The target was the Rotatin N-terminal domain-containing protein from Micrurus, possibly a single domain of it.

Target sequence: MLAIAWIKLLLNLSFGEDGQQMIVKLNGGLDQLIEMARYKHRNSPDMILLILHNICFSPANKPKILANDKAVVLLSACLESDSLAARRIGASAIWALLHNYQKAKVTLKNPSLKRRVDEAFMSEKKCLQQPQEGQEKTYHIKCLETLVQLLSS

Starting minibinder sequence: DDDDDDDDPETKKLKKEVLKLAVKVFKKQNADISEKELKRIIRKGLKGMNKEELRDLIEEILEED

A model of the two together, with the target as the first chain:
Amino acid sequence: MLAIAWIKLLLNLSFGEDGQQMIVKLNGGLDQLIEMARYKHRNSPDMILLILHNICFSPANKPKILANDKAVVLLSACLESDSLAARRIGASAIWALLHNYQKAKVTLKNPSLKRRVDEAFMSEKKCLQQPQEGQEKTYHIKCLETLVQLLSS
Amino acid sequence: DDDDDDDDPETKKLKKEVLKLAVKVFKKQNADISEKELKRIIRKGLKGMNKEELRDLIEEILEED
Repeated sequence: MLAIAWIKLLLNLSFGEDGQQMIVKLNGGLDQLIEMARYKHRNSPDMILLILHNICFSPANKPKILANDKAVVLLSACLESDSLAARRIGASAIWALLHNYQKAKVTLKNPSLKRRVDEAFMSEKKCLQQPQEGQEKTYHIKCLETLVQLLSS
Repeated sequence: DDDDDDDDPETKKLKKEVLKLAVKVFKKQNADISEKELKRIIRKGLKGMNKEELRDLIEEILEED
């Protein structure tokens, strides 16, 4: 298992395009990150989720991430996390995979994900009346609205 | 006064040791990237890491051996 310090290095690397691609090219690296996110926390540690989110933005990585069933399941589960950060990261990562990549729509347009996105959108709108989360939550709700549209067409 | 100019000598030494070890790990797992390119990428990732984090990373890598 990767130690916390190793994960911190990977997180720092994931903020650059060359680091994003390097991480996905590591043998078993994507699978190990997913297992750490699933195993350690039901809400997933912010660092591991953010690494996964960041690598979703590299166009070169999208095919490999979408081919990994466990990655998609993990990101979908984040939409229901108790942590706003995790819910936002998950929605943003799913949006990144769908962005300008038609094959993602084939893989991600399924009834389970659509239901989770629709439910998350409605739930987050209902909780807008909590002012402490204002701007971050507003961005999250806009992201979910976009996902609702993308998964309906 | 750029990125790592603030590092004290111990931090610089730790980063140099981490760089050497991490390049070996990544090279073993991905032979397509040259050692020079790996060093460049990893140096960026080491920016802002403190001594405790660097020592933990060294310990983790050595225990995997």

All structures and effects on binding were computational predictions drawn from modelled interfaces, and none was measured.

The first variant combined F26Y, E53K and I61N and was predicted to bind more weakly than the starting design, which remained the reference (the best design so far). In binder helix 1, Tyr26 kept most of the phenylalanine's hydrophobic contacts but lost target Leu13. In helix 3, Lys53 gave up the salt bridge to target Lys8, and Asn61 only grazed target Trp6, against which isoleucine had packed. Any of these losses could have contributed.

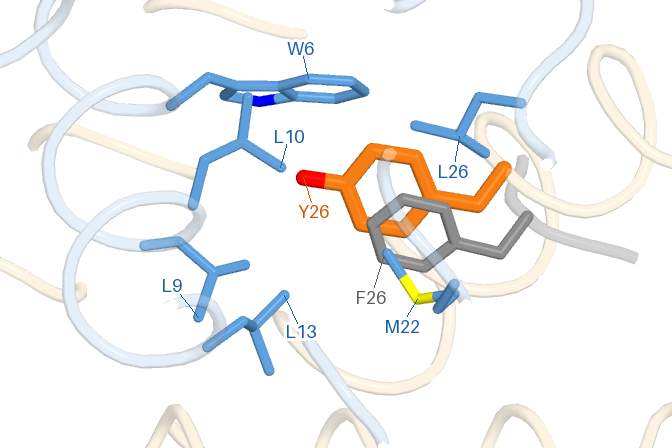
F26Y with target Trp6, Leu9, Leu10, Leu13, Met22 and Leu26, showing the old side chain in gray, the new one in orange and target residues in blue. Dashes in these pictures mark polar contacts in a single prediction; the text goes by what most predictions agree on, which may be fewer bonds.

With F26I, D56K and E60R, predicted affinity decreased sharply. Binder Phe26 had spanned target Trp6, Leu10, Leu13, Met22 and Leu26, whereas isoleucine reached only Met22. Binder Arg60 lay against target Ala5 without the glutamate's hydrogen bond to the Trp6 backbone. Binder position 56 had made little contact, so the other two substitutions were the likelier causes.

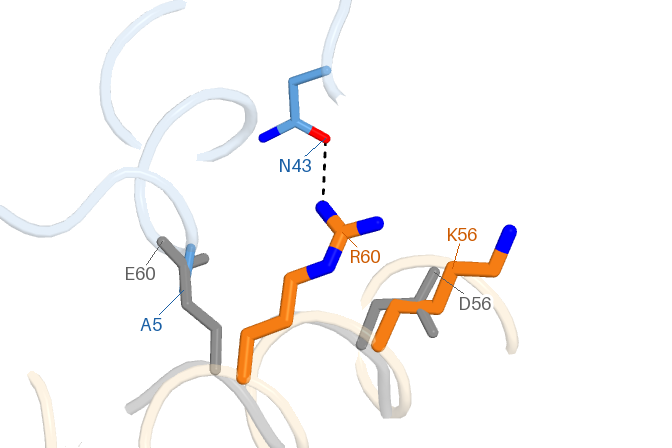
E60R and D56K with target Ala5 and Asn43, the old binder superposed on the new pose.

I61S alone was predicted to strengthen binding and entered the reference. Binder Ile61 had rested against target Trp6, and serine formed a hydrogen bond to it instead. Tryptophan has polar groups as well as a large nonpolar face, and a small hydroxyl side chain apparently suited this spot better than hydrophobic bulk.

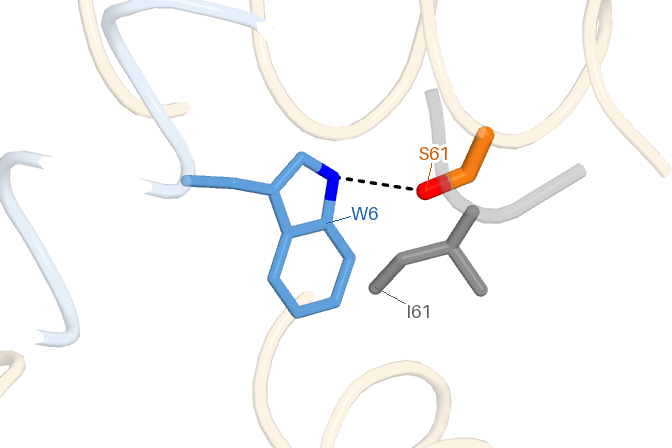
I61S beside target Trp6.

The variant carrying I33Y, G45V and L57F was predicted to bind more weakly and was set aside. Tyr33, in a binder loop, gained packing against target Met22 and Lys25, and binder Phe57 kept the leucine's partners. In helix 2, Val45 met target Asn12 and Leu13 but lost the glycine's backbone hydrogen bond to Asn12. Binder Ala22, Asn30 and Leu46 also lost contacts, suggesting that the added bulk disturbed the fit.

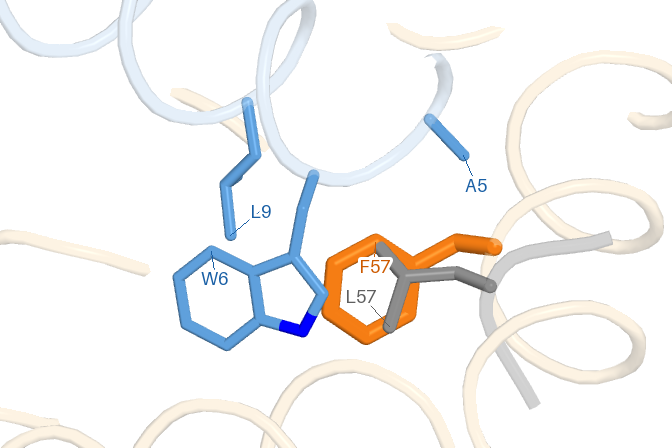
L57F with target Ala5, Trp6 and Leu9.

Together, L46F, E53Y and E60D were predicted to weaken binding greatly. Binder positions 46 and 57 both stopped packing against target Leu9, and the shorter Asp60 shifted from target Ala3 to Ala5. Binder Tyr53 gained a hydrogen bond to the Ala5 backbone and lay against target Lys8, which evidently did not compensate.

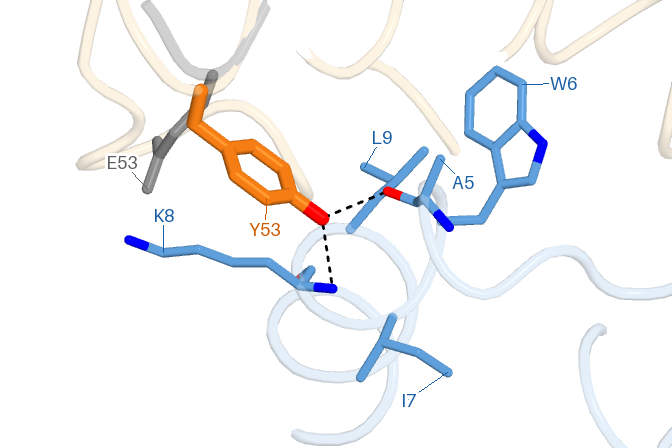
E53Y with target Ala5, Trp6, Ile7, Lys8 and Leu9.

F26S, L57W and E64D produced a large decrease in predicted affinity. Small, polar Ser26 of the binder scarcely reached the hydrophobic patch that phenylalanine had covered, and Trp57 lost the leucine's contact with target Leu9. Binder Asp64 only brushed the start of the target chain. Poorer nonpolar coverage was a plausible cause, despite new contacts from binder Ile33 and Ile42 to target Met22.

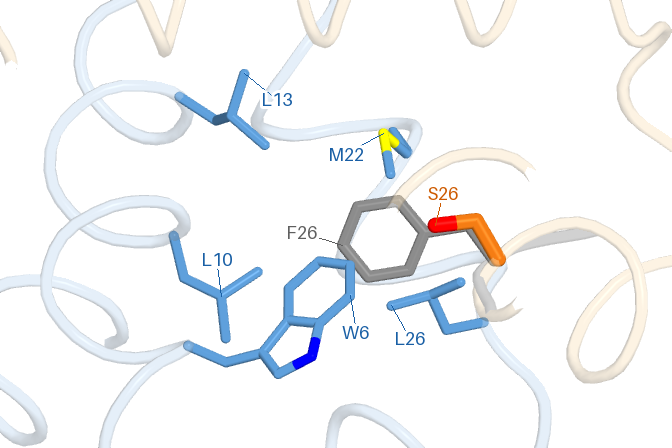
F26S with target Trp6, Leu10, Leu13, Met22 and Leu26.

A22I, Q29M and E64M increased predicted affinity, and all three joined Ser61 in the reference. Binder Ile22 kept the alanine's contact with target Trp6 and extended to Leu9. Binder Met29 still lay against target Leu26 and added backbone hydrogen bonding to Asn27. Near the end of helix 3, Met64 packed against target Trp6, where glutamate had found no stable partner. Fuller hydrophobic enclosure of Trp6 may have helped, although no substitution was isolated.

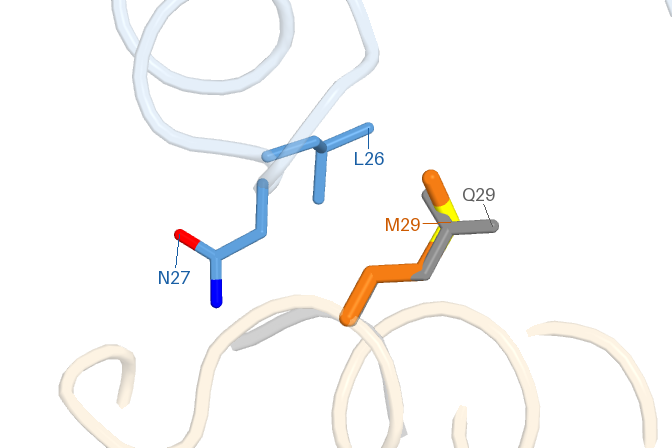
Q29M with target Leu26 and Asn27.

I41M left predicted affinity essentially unchanged and was not retained. Methionine in binder helix 2 met target Asp18 and Met22, as isoleucine had. Contacts elsewhere were both gained and lost, consistent with an even exchange of similar hydrophobic side chains.

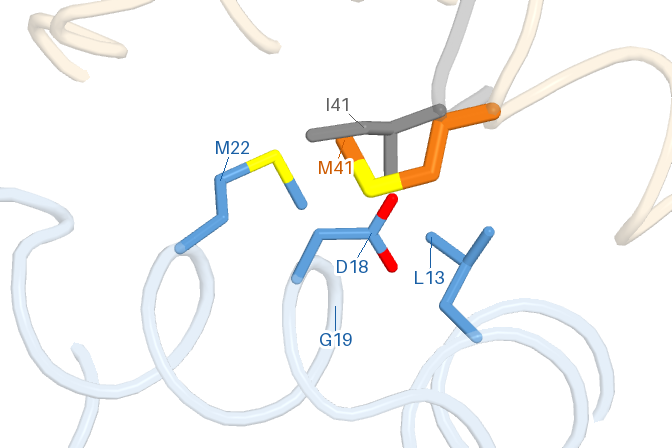
I41M with target Leu13, Asp18, Gly19 and Met22.

The combination of L38H, L46Q and D56N was predicted to weaken binding. The direct contacts did not explain this: binder His38 still met target Met22, and positions 46 and 56 remained marginal. Replacing two helix 2 leucines with more polar residues may have unsettled the binder's own packing. Elsewhere, binder Asn30 lost its hydrogen bond to the target Lys25 backbone, and binder Glu60 its packing against Trp6.

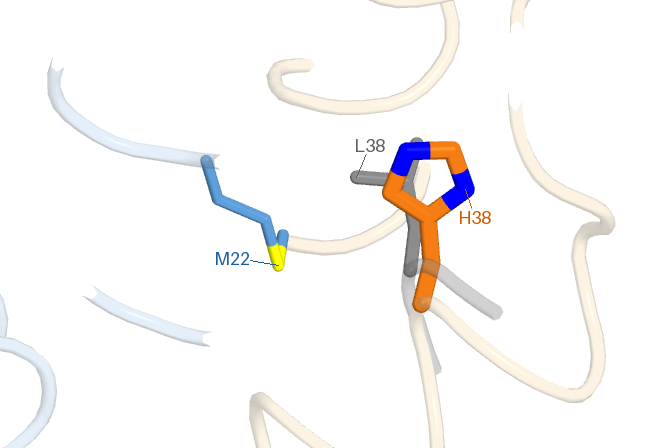
L38H beside target Met22.

The E53D variant was predicted to bind about as tightly as the reference, which kept Glu53. Aspartate preserved the salt bridge to target Lys8 but no longer packed against it. Charge thus appeared to matter more than side-chain length here.

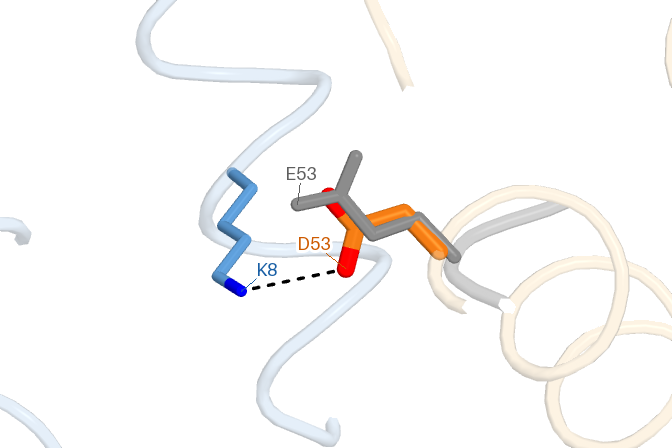
E53D beside target Lys8.

When I22K, I42Q and E60D were introduced, predicted affinity decreased steeply. The binder could not be placed reliably, so the new contacts were unknown. In the reference, binder Ile22 had covered target Trp6 and Leu9, Ile42 had skimmed target Leu13, and Glu60 had hydrogen-bonded to the target backbone at Ala5 and Trp6. A charge on a nonpolar surface, a disturbed binder core or a shortened acid could each have contributed.

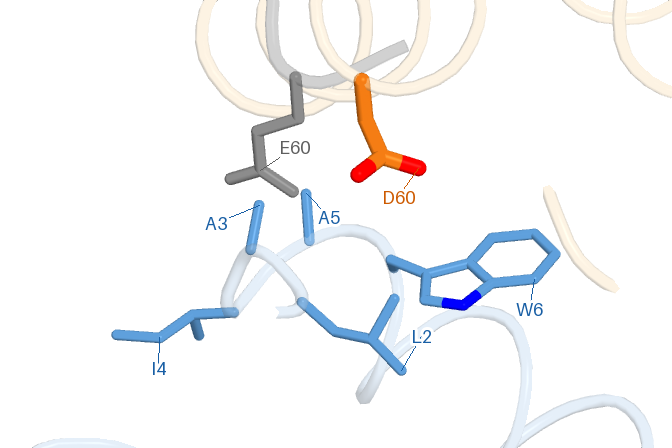
E60D with target Leu2, Ala3, Ile4, Ala5 and Trp6.

The variant carrying F26L, N30G and G45A was predicted to bind more tightly and became the reference. Binder Leu26 retained target Trp6, Met22 and Leu26 but released Leu13, which binder Ala45 and Ile41 now covered. Unlike the earlier valine, Ala45 added packing while preserving the backbone hydrogen bond to target Asn12. In the binder loop, Gly30 gave up the asparagine's hydrogen bond to target Lys25, while neighbouring Ala31 settled against target Met22, perhaps through greater loop flexibility. The gain could not be assigned to one substitution.

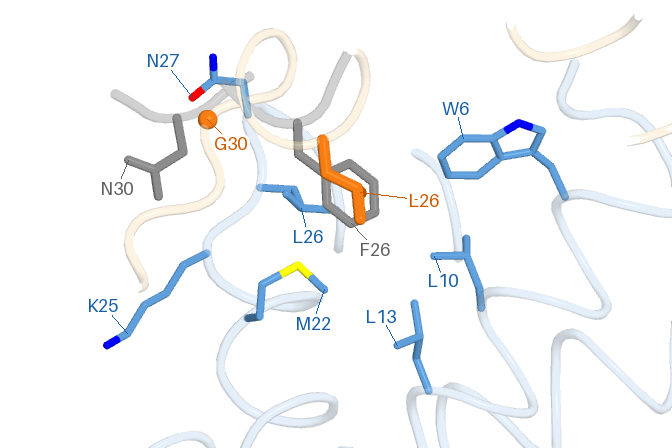
F26L and N30G with target Trp6, Leu10, Leu13, Met22, Lys25, Leu26 and Asn27.

D56Y had no appreciable effect on predicted affinity and was not carried forward. Tyrosine, like aspartate, made only glancing contact with target Ala5, suggesting that this helix 3 position lay at the margin of the interface.

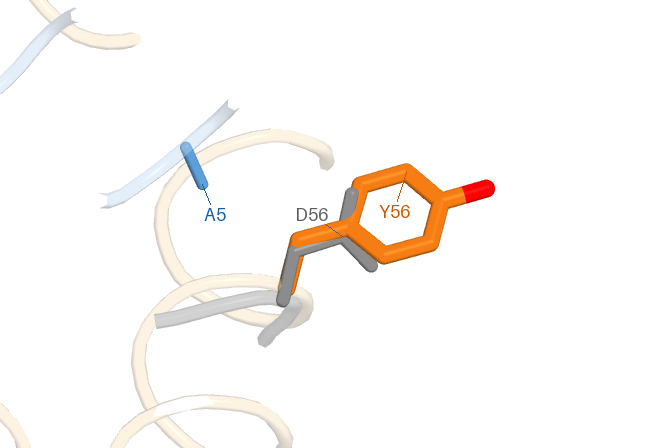
D56Y beside target Ala5.

With I22A, L57F and S61T, predicted affinity held roughly steady, and the reference stood. Binder Ala22 largely withdrew from target Trp6 and Leu9, but Phe57 still covered both, and Thr61 kept the hydrogen bond to Trp6. Either each substitution was tolerated or their effects cancelled.

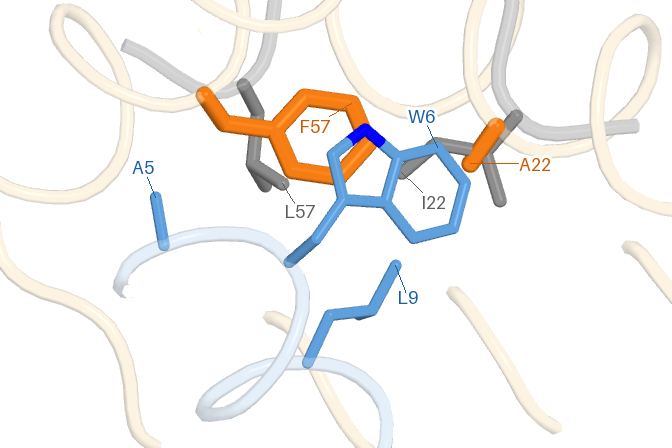
L57F and I22A with target Ala5, Trp6 and Leu9.

E53R alone was predicted to weaken binding. Binder Glu53 had formed a salt bridge with target Lys8, whereas arginine, which shares the lysine's positive charge, hardly touched it. Binder Met29 also lost its contacts with target Leu26 and Asn27. Taken with the neutral E53D result, this pointed to a preference for an acid at position 53.

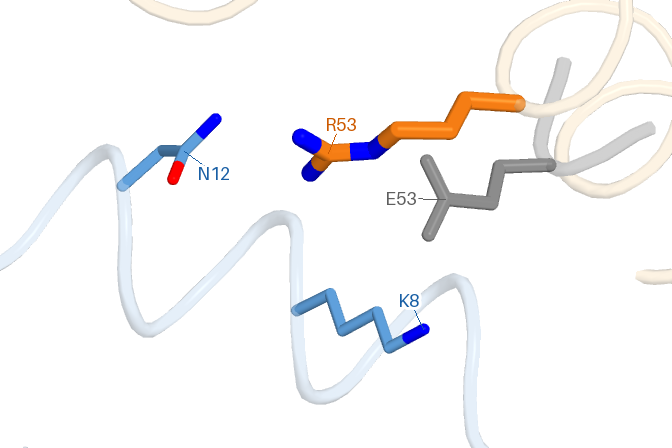
E53R with target Lys8 and Asn12.

V25M, L26I and A31G decreased predicted affinity. Binder Met25 kept the valine's contact with target Trp6, but binder Ile26 lost Trp6 and Met22 and retained only target Leu26. Binder Gly31 lacked the methyl group with which alanine could meet Met22. As in the F26I variant, β-branched isoleucine seemed poorly shaped for this patch, although it was never tested alone.

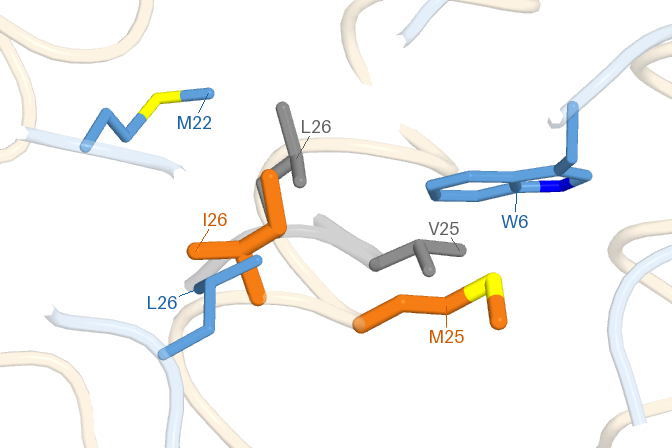
L26I and V25M with target Trp6, Met22 and Leu26.

The best design overall carried A22I, F26L, Q29M, N30G, G45A, I61S and E64M. It was predicted to bind far more tightly than the starting design, and its interface was modelled with confidence.

Final sequence: DDDDDDDDPETKKLKKEVLKLIVKVLKKMGADISEKELKRIIRKALKGMNKEELRDLIEESLEMD

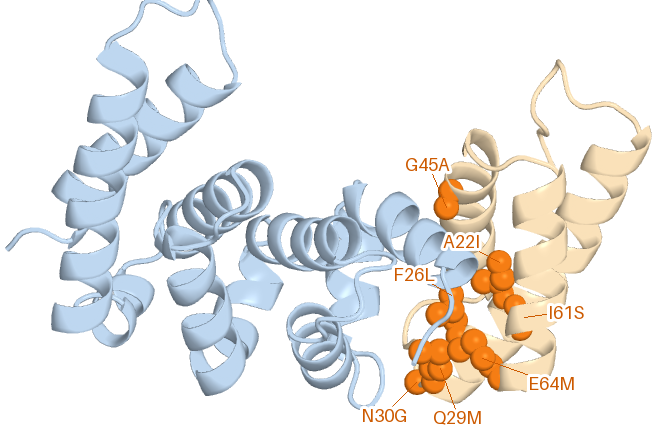
The final complex, with the target in pale blue, the binder in pale orange and side chains that differ from the start as orange spheres.

For this target, the predictions favored a hydrophobic surround for Trp6, supplied by binder Ile22, Val25, Leu26, Leu57 and Met64, together with a small hydroxyl side chain at position 61 to hydrogen-bond to it. Leucine or phenylalanine at binder position 26 bridged target Trp6, Met22 and Leu26, with binder Met29 and Ala31 extending the coverage. Alanine at position 45 reached target Leu13 while keeping the backbone bond to Asn12. The favored polar contacts also included an acid at binder position 53 opposite target Lys8, and binder Glu60 against the backbone of target Ala5 and Trp6. Binder Arg40 paired with target Asp18 but was never varied.

The predictions disfavored a positive charge at binder position 53. On the less certain evidence of combined substitutions, they also disfavored serine or isoleucine at 26, aspartate or arginine at 60, lysine at 22, valine at 45, and polar replacements for the hydrophobic residues at 38, 42 and 46.